The binder covers the C-terminal helix of a HIT family protein from Bacteria candidate phyla, along with the short tail that follows it and nearby loops and strand. This surface mixes hydrophobic side chains with acidic and polar ones, and the 88-residue minibinder meets it with helices 1 and 3. All structures and outcomes here come from a prediction model, so real binding may differ.

Target sequence: MGTIYYNNYMTQSCEICTLLPNTKYVLLETDLWMVSLAPDQQFLGRSFVTAKKHTRSLAALSKAQWDDLHQVIIALENAISSAYGADLFNWACLMNDAYKDTANTQSPHVHFHVRPRYKNTVYLQGYTFTDNDFGKHYKTPWDDPYQRAVPQTIMDAIYLNIQEYLGS

Starting binder: MSSEEEAERRRLRRAKEIVESRLEDFAEESGDPDAVDEIAAEAKTAIEEAERLMDSAESAEEQRAIGRATIRRFRRIVELIAERQRRR

Co-folded model of the target and the binder:
Amino acid sequence: MGTIYYNNYMTQSCEICTLLPNTKYVLLETDLWMVSLAPDQQFLGRSFVTAKKHTRSLAALSKAQWDDLHQVIIALENAISSAYGADLFNWACLMNDAYKDTANTQSPHVHFHVRPRYKNTVYLQGYTFTDNDFGKHYKTPWDDPYQRAVPQTIMDAIYLNIQEYLGS
Amino acid sequence: MSSEEEAERRRLRRAKEIVESRLEDFAEESGDPDAVDEIAAEAKTAIEEAERLMDSAESAEEQRAIGRATIRRFRRIVELIAERQRRR
Repeated sequence: MGTIYYNNYMTQSCEICTLLPNTKYVLLETDLWMVSLAPDQQFLGRSFVTAKKHTRSLAALSKAQWDDLHQVIIALENAISSAYGADLFNWACLMNDAYKDTANTQSPHVHFHVRPRYKNTVYLQGYTFTDNDFGKHYKTPWDDPYQRAVPQTIMDAIYLNIQEYLGS
Repeated sequence: MSSEEEAERRRLRRAKEIVESRLEDFAEESGDPDAVDEIAAEAKTAIEEAERLMDSAESAEEQRAIGRATIRRFRRIVELIAERQRRR
């Protein structure tokens, strides 16, 4: 698996496609969407919602993918709101990481960053989650998405609490 | 069985996997085998009761209630493990 194979592999498939089978902290999975709790918890309950079929843009999503996503949105937002009282949800389909390595450009793969937003501080097992920019565009001080990682024990608590409110 | 029941059982399985992983970590890291056995027994009881209740549930609403209560028990078990690991 040398550089040549890596380039050919990344041209035919993307990093997201490769990693999907081993997704950690899966909250919900349908035939068409994978929902997982994100490592960066700058916003409590931040999640990824990823198309399971490689799809390069929102415009290329099928009606079936959109209809199923609608149900995913309902389930996820209701669960996080019930668990933690989120006031708003910022959904963004950015796909910027496909271009992070200019020498090895990847094919974009539809996925959403889902950032719950909070008027009030949320307390969890001695951790404090405060959304200082509520009502405004959030700011990330750095490019490192793991700057705001939480300990495994806190990650487990977030995961199980959201799972408690996900419906069948 | 119904697709609603299958979804609920999948949700429970995902939560159970978290508990099982934390028990494995605790067993490897703990110097207190009695505490490990005690928490493992509590987790086993929670899993077995959830399976029994799901098998006898008569409605989707009942299945969802069982799932919520079970996941709440799992959350408490994981919290207990974390507390035991912090004591030192």

Each design mutates one binder residue in the current lead, which is initially the starting sequence.

## Design 1: R22H

The binder's R22, on helix 1, forms a salt bridge with the target's D156 and a hydrogen bond with Q152. With histidine here, predicted binding is reduced. H22 touches T153 and hydrogen bonds to D156, but loses Q152 and the salt bridge. A short, mostly neutral ring is probably a poor substitute for arginine beside this acid.

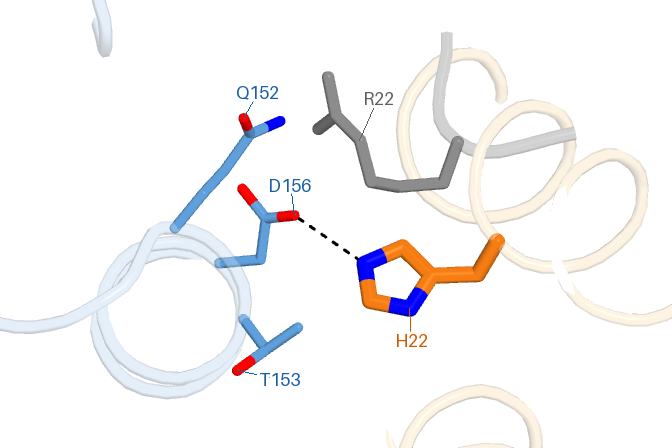
R22H near the target's Q152, T153 and D156, with the old side chain in gray, the new one in orange and target residues in blue. Throughout, dashed lines are the polar contacts of just the one model drawn; the text goes by what most predictions agree on, which may be fewer bonds.

## Design 2: A82K

A82, on helix 3, rests against the target's T153. Lysine is predicted to destabilize the complex. It keeps that contact and adds a hydrogen bond to the target's Q125, which perhaps cannot repay the cost of accommodating a long side chain.

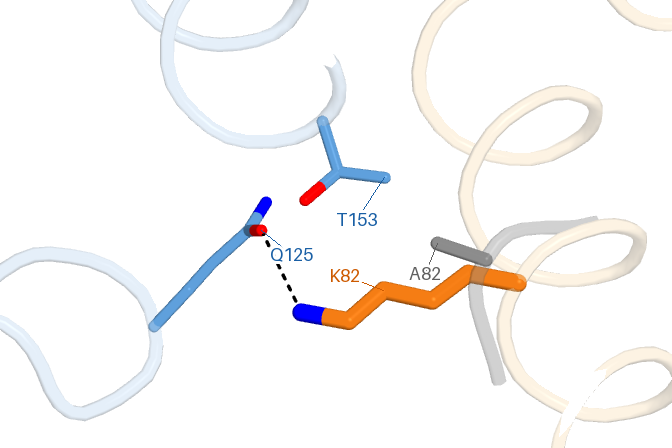
A82K beside the target's Q125 and T153.

## Design 3: R75N

On helix 3, R75 lies across the target's L160 and N161 and makes a salt bridge with E164. Asparagine leaves predicted binding essentially unchanged. N75 still touches L160 and hydrogen bonds to E164, suggesting that the salt bridge is dispensable.

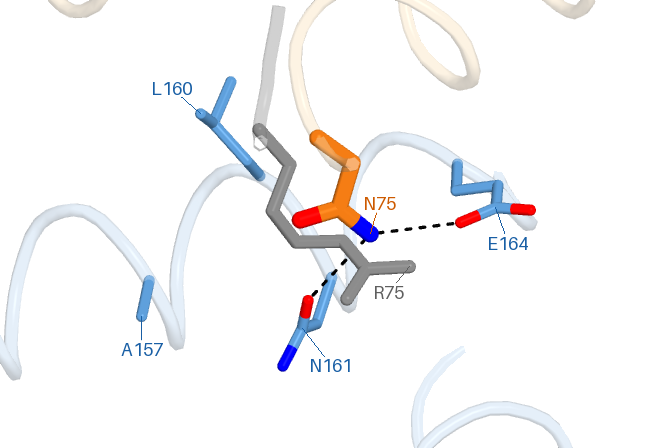
R75N with the target's A157, L160, N161 and E164.

## Design 4: R14T

R14, on helix 1, touches the target's V26 and pairs with the charge of E29. Predicted binding is sharply reduced by threonine. T14 contacts Y159 instead, and the binder shifts. Its R10 picks up E29, but R22 loses the target's Q152, so the long arginine at 14 may help hold the whole helix in place.

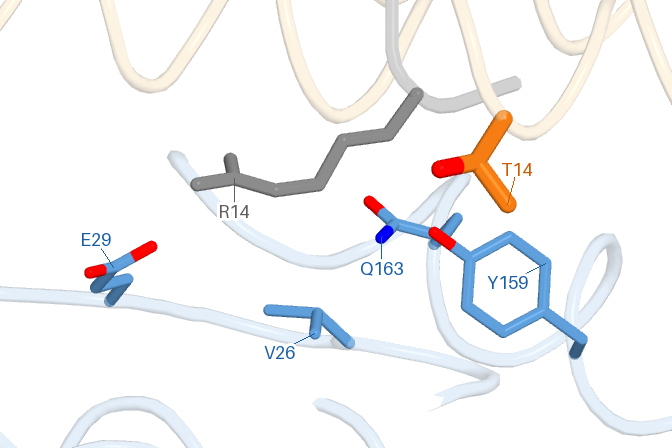
R14T among the target's V26, E29, Y159 and Q163.

## Design 5: A15D

A15, on helix 1, only grazes the target's L160. Aspartate is predicted to destabilize the complex severely. The model cannot place the binder with confidence, so there are no new contacts to interpret. Burying a negative charge against leucine is a plausible cause.

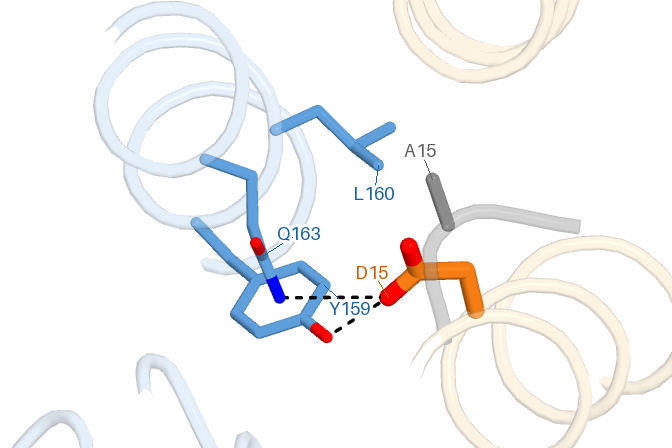
A15D near the target's Y159, L160 and Q163.

## Design 6: A82M

Methionine replaces the small helix 3 alanine that sits on the target's T153. Predicted binding is reduced, even though M82 reaches Q125 and I154 as well. Since methionine is uncharged, size looks a likelier problem here than charge.

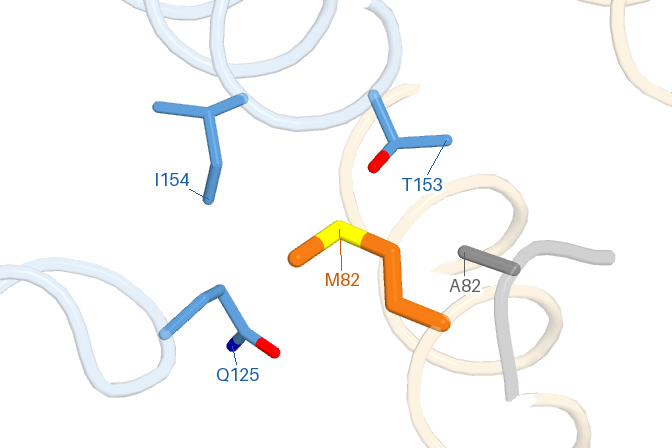
M82 from the A82M mutation, with the target's Q125, T153 and I154.

## Design 7: E4K

Near the start of helix 1, E4 just brushes the target's last residue, S168. Reversing its charge makes no real difference to predicted binding. K4 has no lasting contact with the target, consistent with a position outside the interface proper.

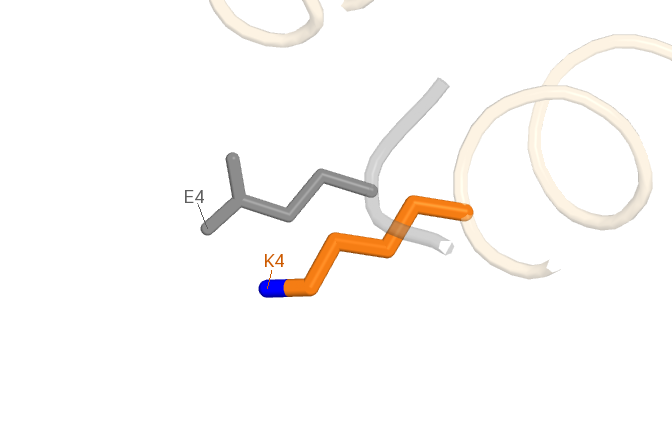
E4K, with no target residue close enough to draw.

## Design 8: R72M

R72, on helix 3, packs against the target's E164 and forms a salt bridge with it. With methionine, the modelled complex is about as stable as before. M72 retains the packing, and the charge may be spared because the binder's R75 still pairs with E164.

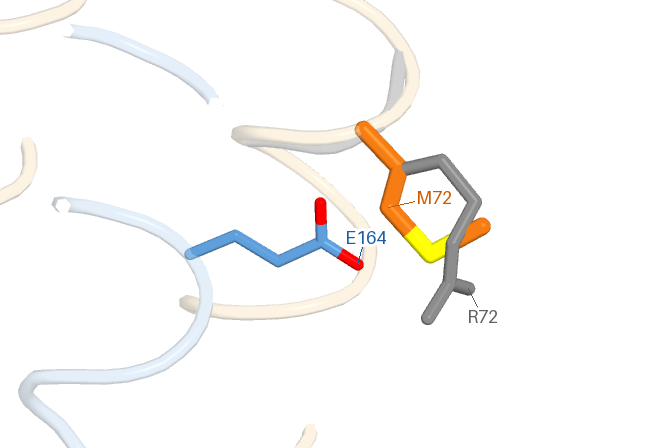
R72M next to the target's E164.

## Design 9: R68Y

One turn earlier on helix 3, R68 also leans on the target's E164. Tyrosine is predicted to destabilize the complex. Y68 adds a contact with Y165, while the binder's R64 loses the target's S168. A flexible, positive side chain may suit this acidic helix end better than a rigid ring.

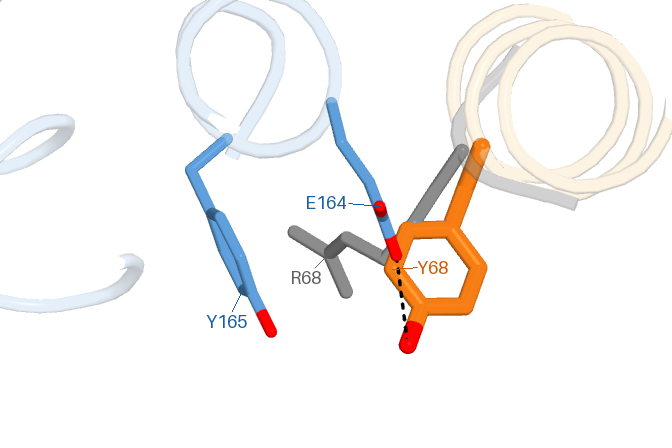
R68Y alongside the target's E164 and Y165.

## Design 10: A82F

Phenylalanine now takes the place of A82 against the target's T153. Predicted binding is reduced. Like methionine, F82 touches Q125, T153 and I154. Charged, aliphatic and aromatic replacements all add contacts yet fare worse, which suggests that this spot prefers a small residue.

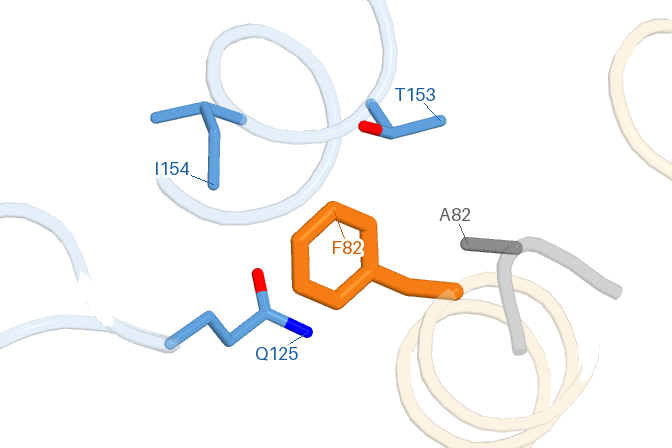
A82F with the target's Q125, T153 and I154.

## Design 11: D25A

The binder's D25, on helix 1, makes only glancing contact with the target's Q152. Alanine is predicted to stabilize the complex, and this design becomes the current lead.

A25 itself has no consistent target contact. Elsewhere, the binder's R22 and V78 gain packing on the target's T153, and F74 meets L160. The effect seems indirect: alanine favors a helix, and removing an acid may ease repulsion from the target's D156.

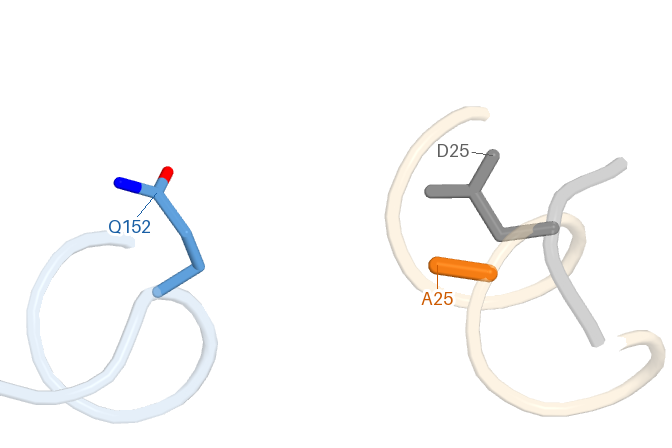
D25A near the target's Q152.

## Design 12: S3M

S3, at the beginning of helix 1, makes no regular contact with the target. Methionine here reduces predicted binding. M3 also stays clear, while the binder's distant V78 and I81 lose touch with the target's T153. The contacts do not explain how the mutation causes this.

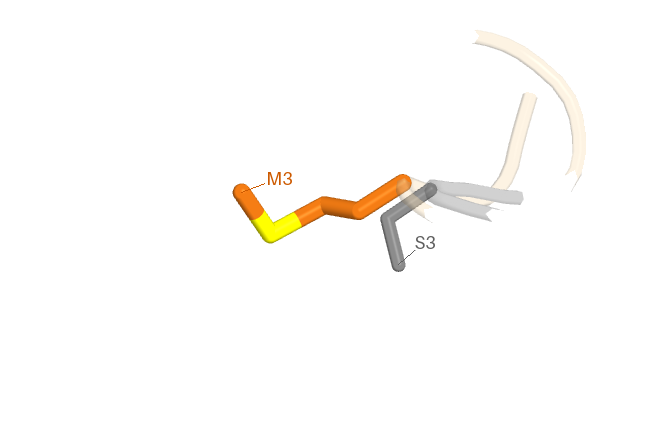
S3M, with no target residue near enough to show.

## Design 13: R75L

In the current lead, R75 packs on the target's L160 and N161, hydrogen bonds to N161 and pairs with E164. Predicted binding is improved with leucine, so R75L joins D25A in the current lead.

L75 gives up the polar bonds and settles against A157, L160 and N161. Asparagine has already suggested that the charge is unnecessary, and leucine likely adds a better fit to this largely hydrophobic patch. The binder's R72 still supplies a salt bridge to E164.

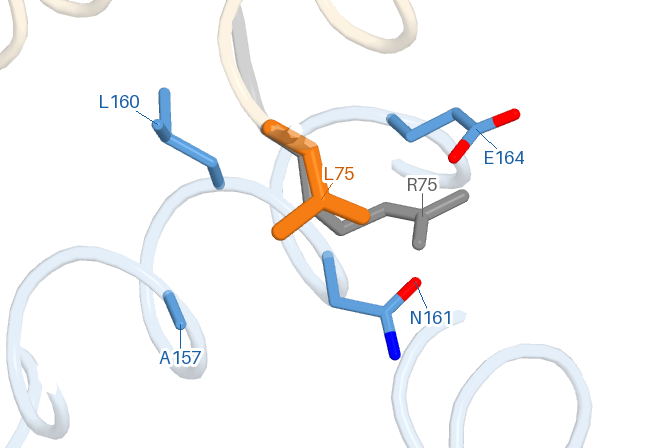
R75L against the target's A157, L160, N161 and E164.

## Design 14: R22W

The binder's R22 now touches the target's Q152, hydrogen bonds to T153 and keeps its salt bridge with D156. Tryptophan is predicted to destabilize the complex greatly. W22 packs on T153 and hydrogen bonds to D156, but has no charge to offer. The binder's I18 and I71 also lose the target's Y25 and L160, respectively, hinting that the ring disturbs the wider fit.

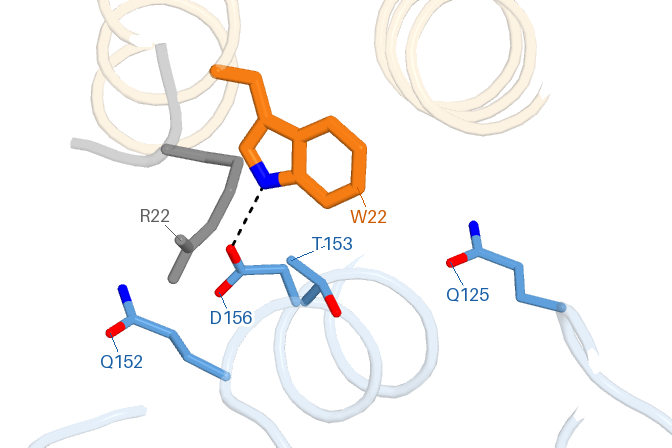
R22W among the target's Q125, Q152, T153 and D156.

## Design 15: R22H

Histidine again replaces the arginine that spans the target's Q152, T153 and D156, this time alongside D25A and R75L. Predicted binding drops steeply. H22 hydrogen bonds to D156 without a salt bridge, and the binder's R14 loses its own with the target's E29. Every replacement tried at 22 points to a need for arginine's charge and reach.

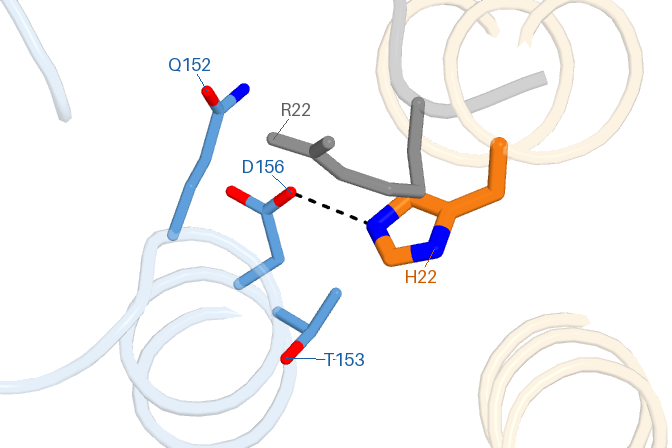
R22H in the current lead, near the target's Q152, T153 and D156.

## Design 16: R64Q

R64, on helix 3, rests on the target's terminal S168. Predicted binding holds about level with glutamine, and the current lead stays as it is. Q64 only skims G167 and S168, so this peripheral contact probably contributes little.

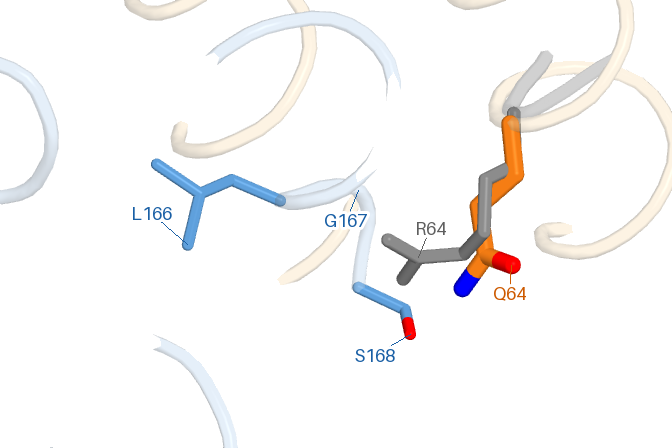
R64Q near the target's L166, G167 and S168.

## What this target wants

The best design is design 13, carrying D25A and R75L. Its predicted binding is much improved over the start, and the model is confident in its interface.

Final binder: MSSEEEAERRRLRRAKEIVESRLEAFAEESGDPDAVDEIAAEAKTAIEEAERLMDSAESAEEQRAIGRATIRRFLRIVELIAERQRRR

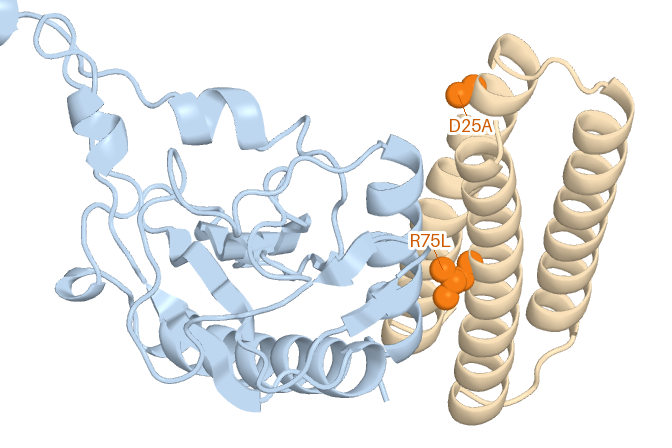
The final complex, with the target in pale blue, the binder in pale orange and the side chains changed from the start as orange spheres.

The predictions favor a hydrophobic center around the target's L160, supplied by the binder's I18, I71, F74, L75 and V78. Only position 75 is varied among these, and leucine does better there than arginine or asparagine.

Around that center, the predictions favor long, positive side chains: the binder's R14 for the target's E29, R22 for D156, and R68 beside E164. The binder's R11 hydrogen bonds to the backbone of the target's Q163, and Q85 and R86 bond to T153 and Q125, though these three are untested. Binder positions 4, 64 and 72 tolerate the single mutations tried.

Alanine is favored at binder positions 15, 25 and 82. The changes to avoid are aspartate at 15 or 25, bulk at 82, rings at 22 or 68, threonine at 14 and, for unclear reasons, methionine at 3. On this surface, extra contacts alone do not ensure better predicted binding.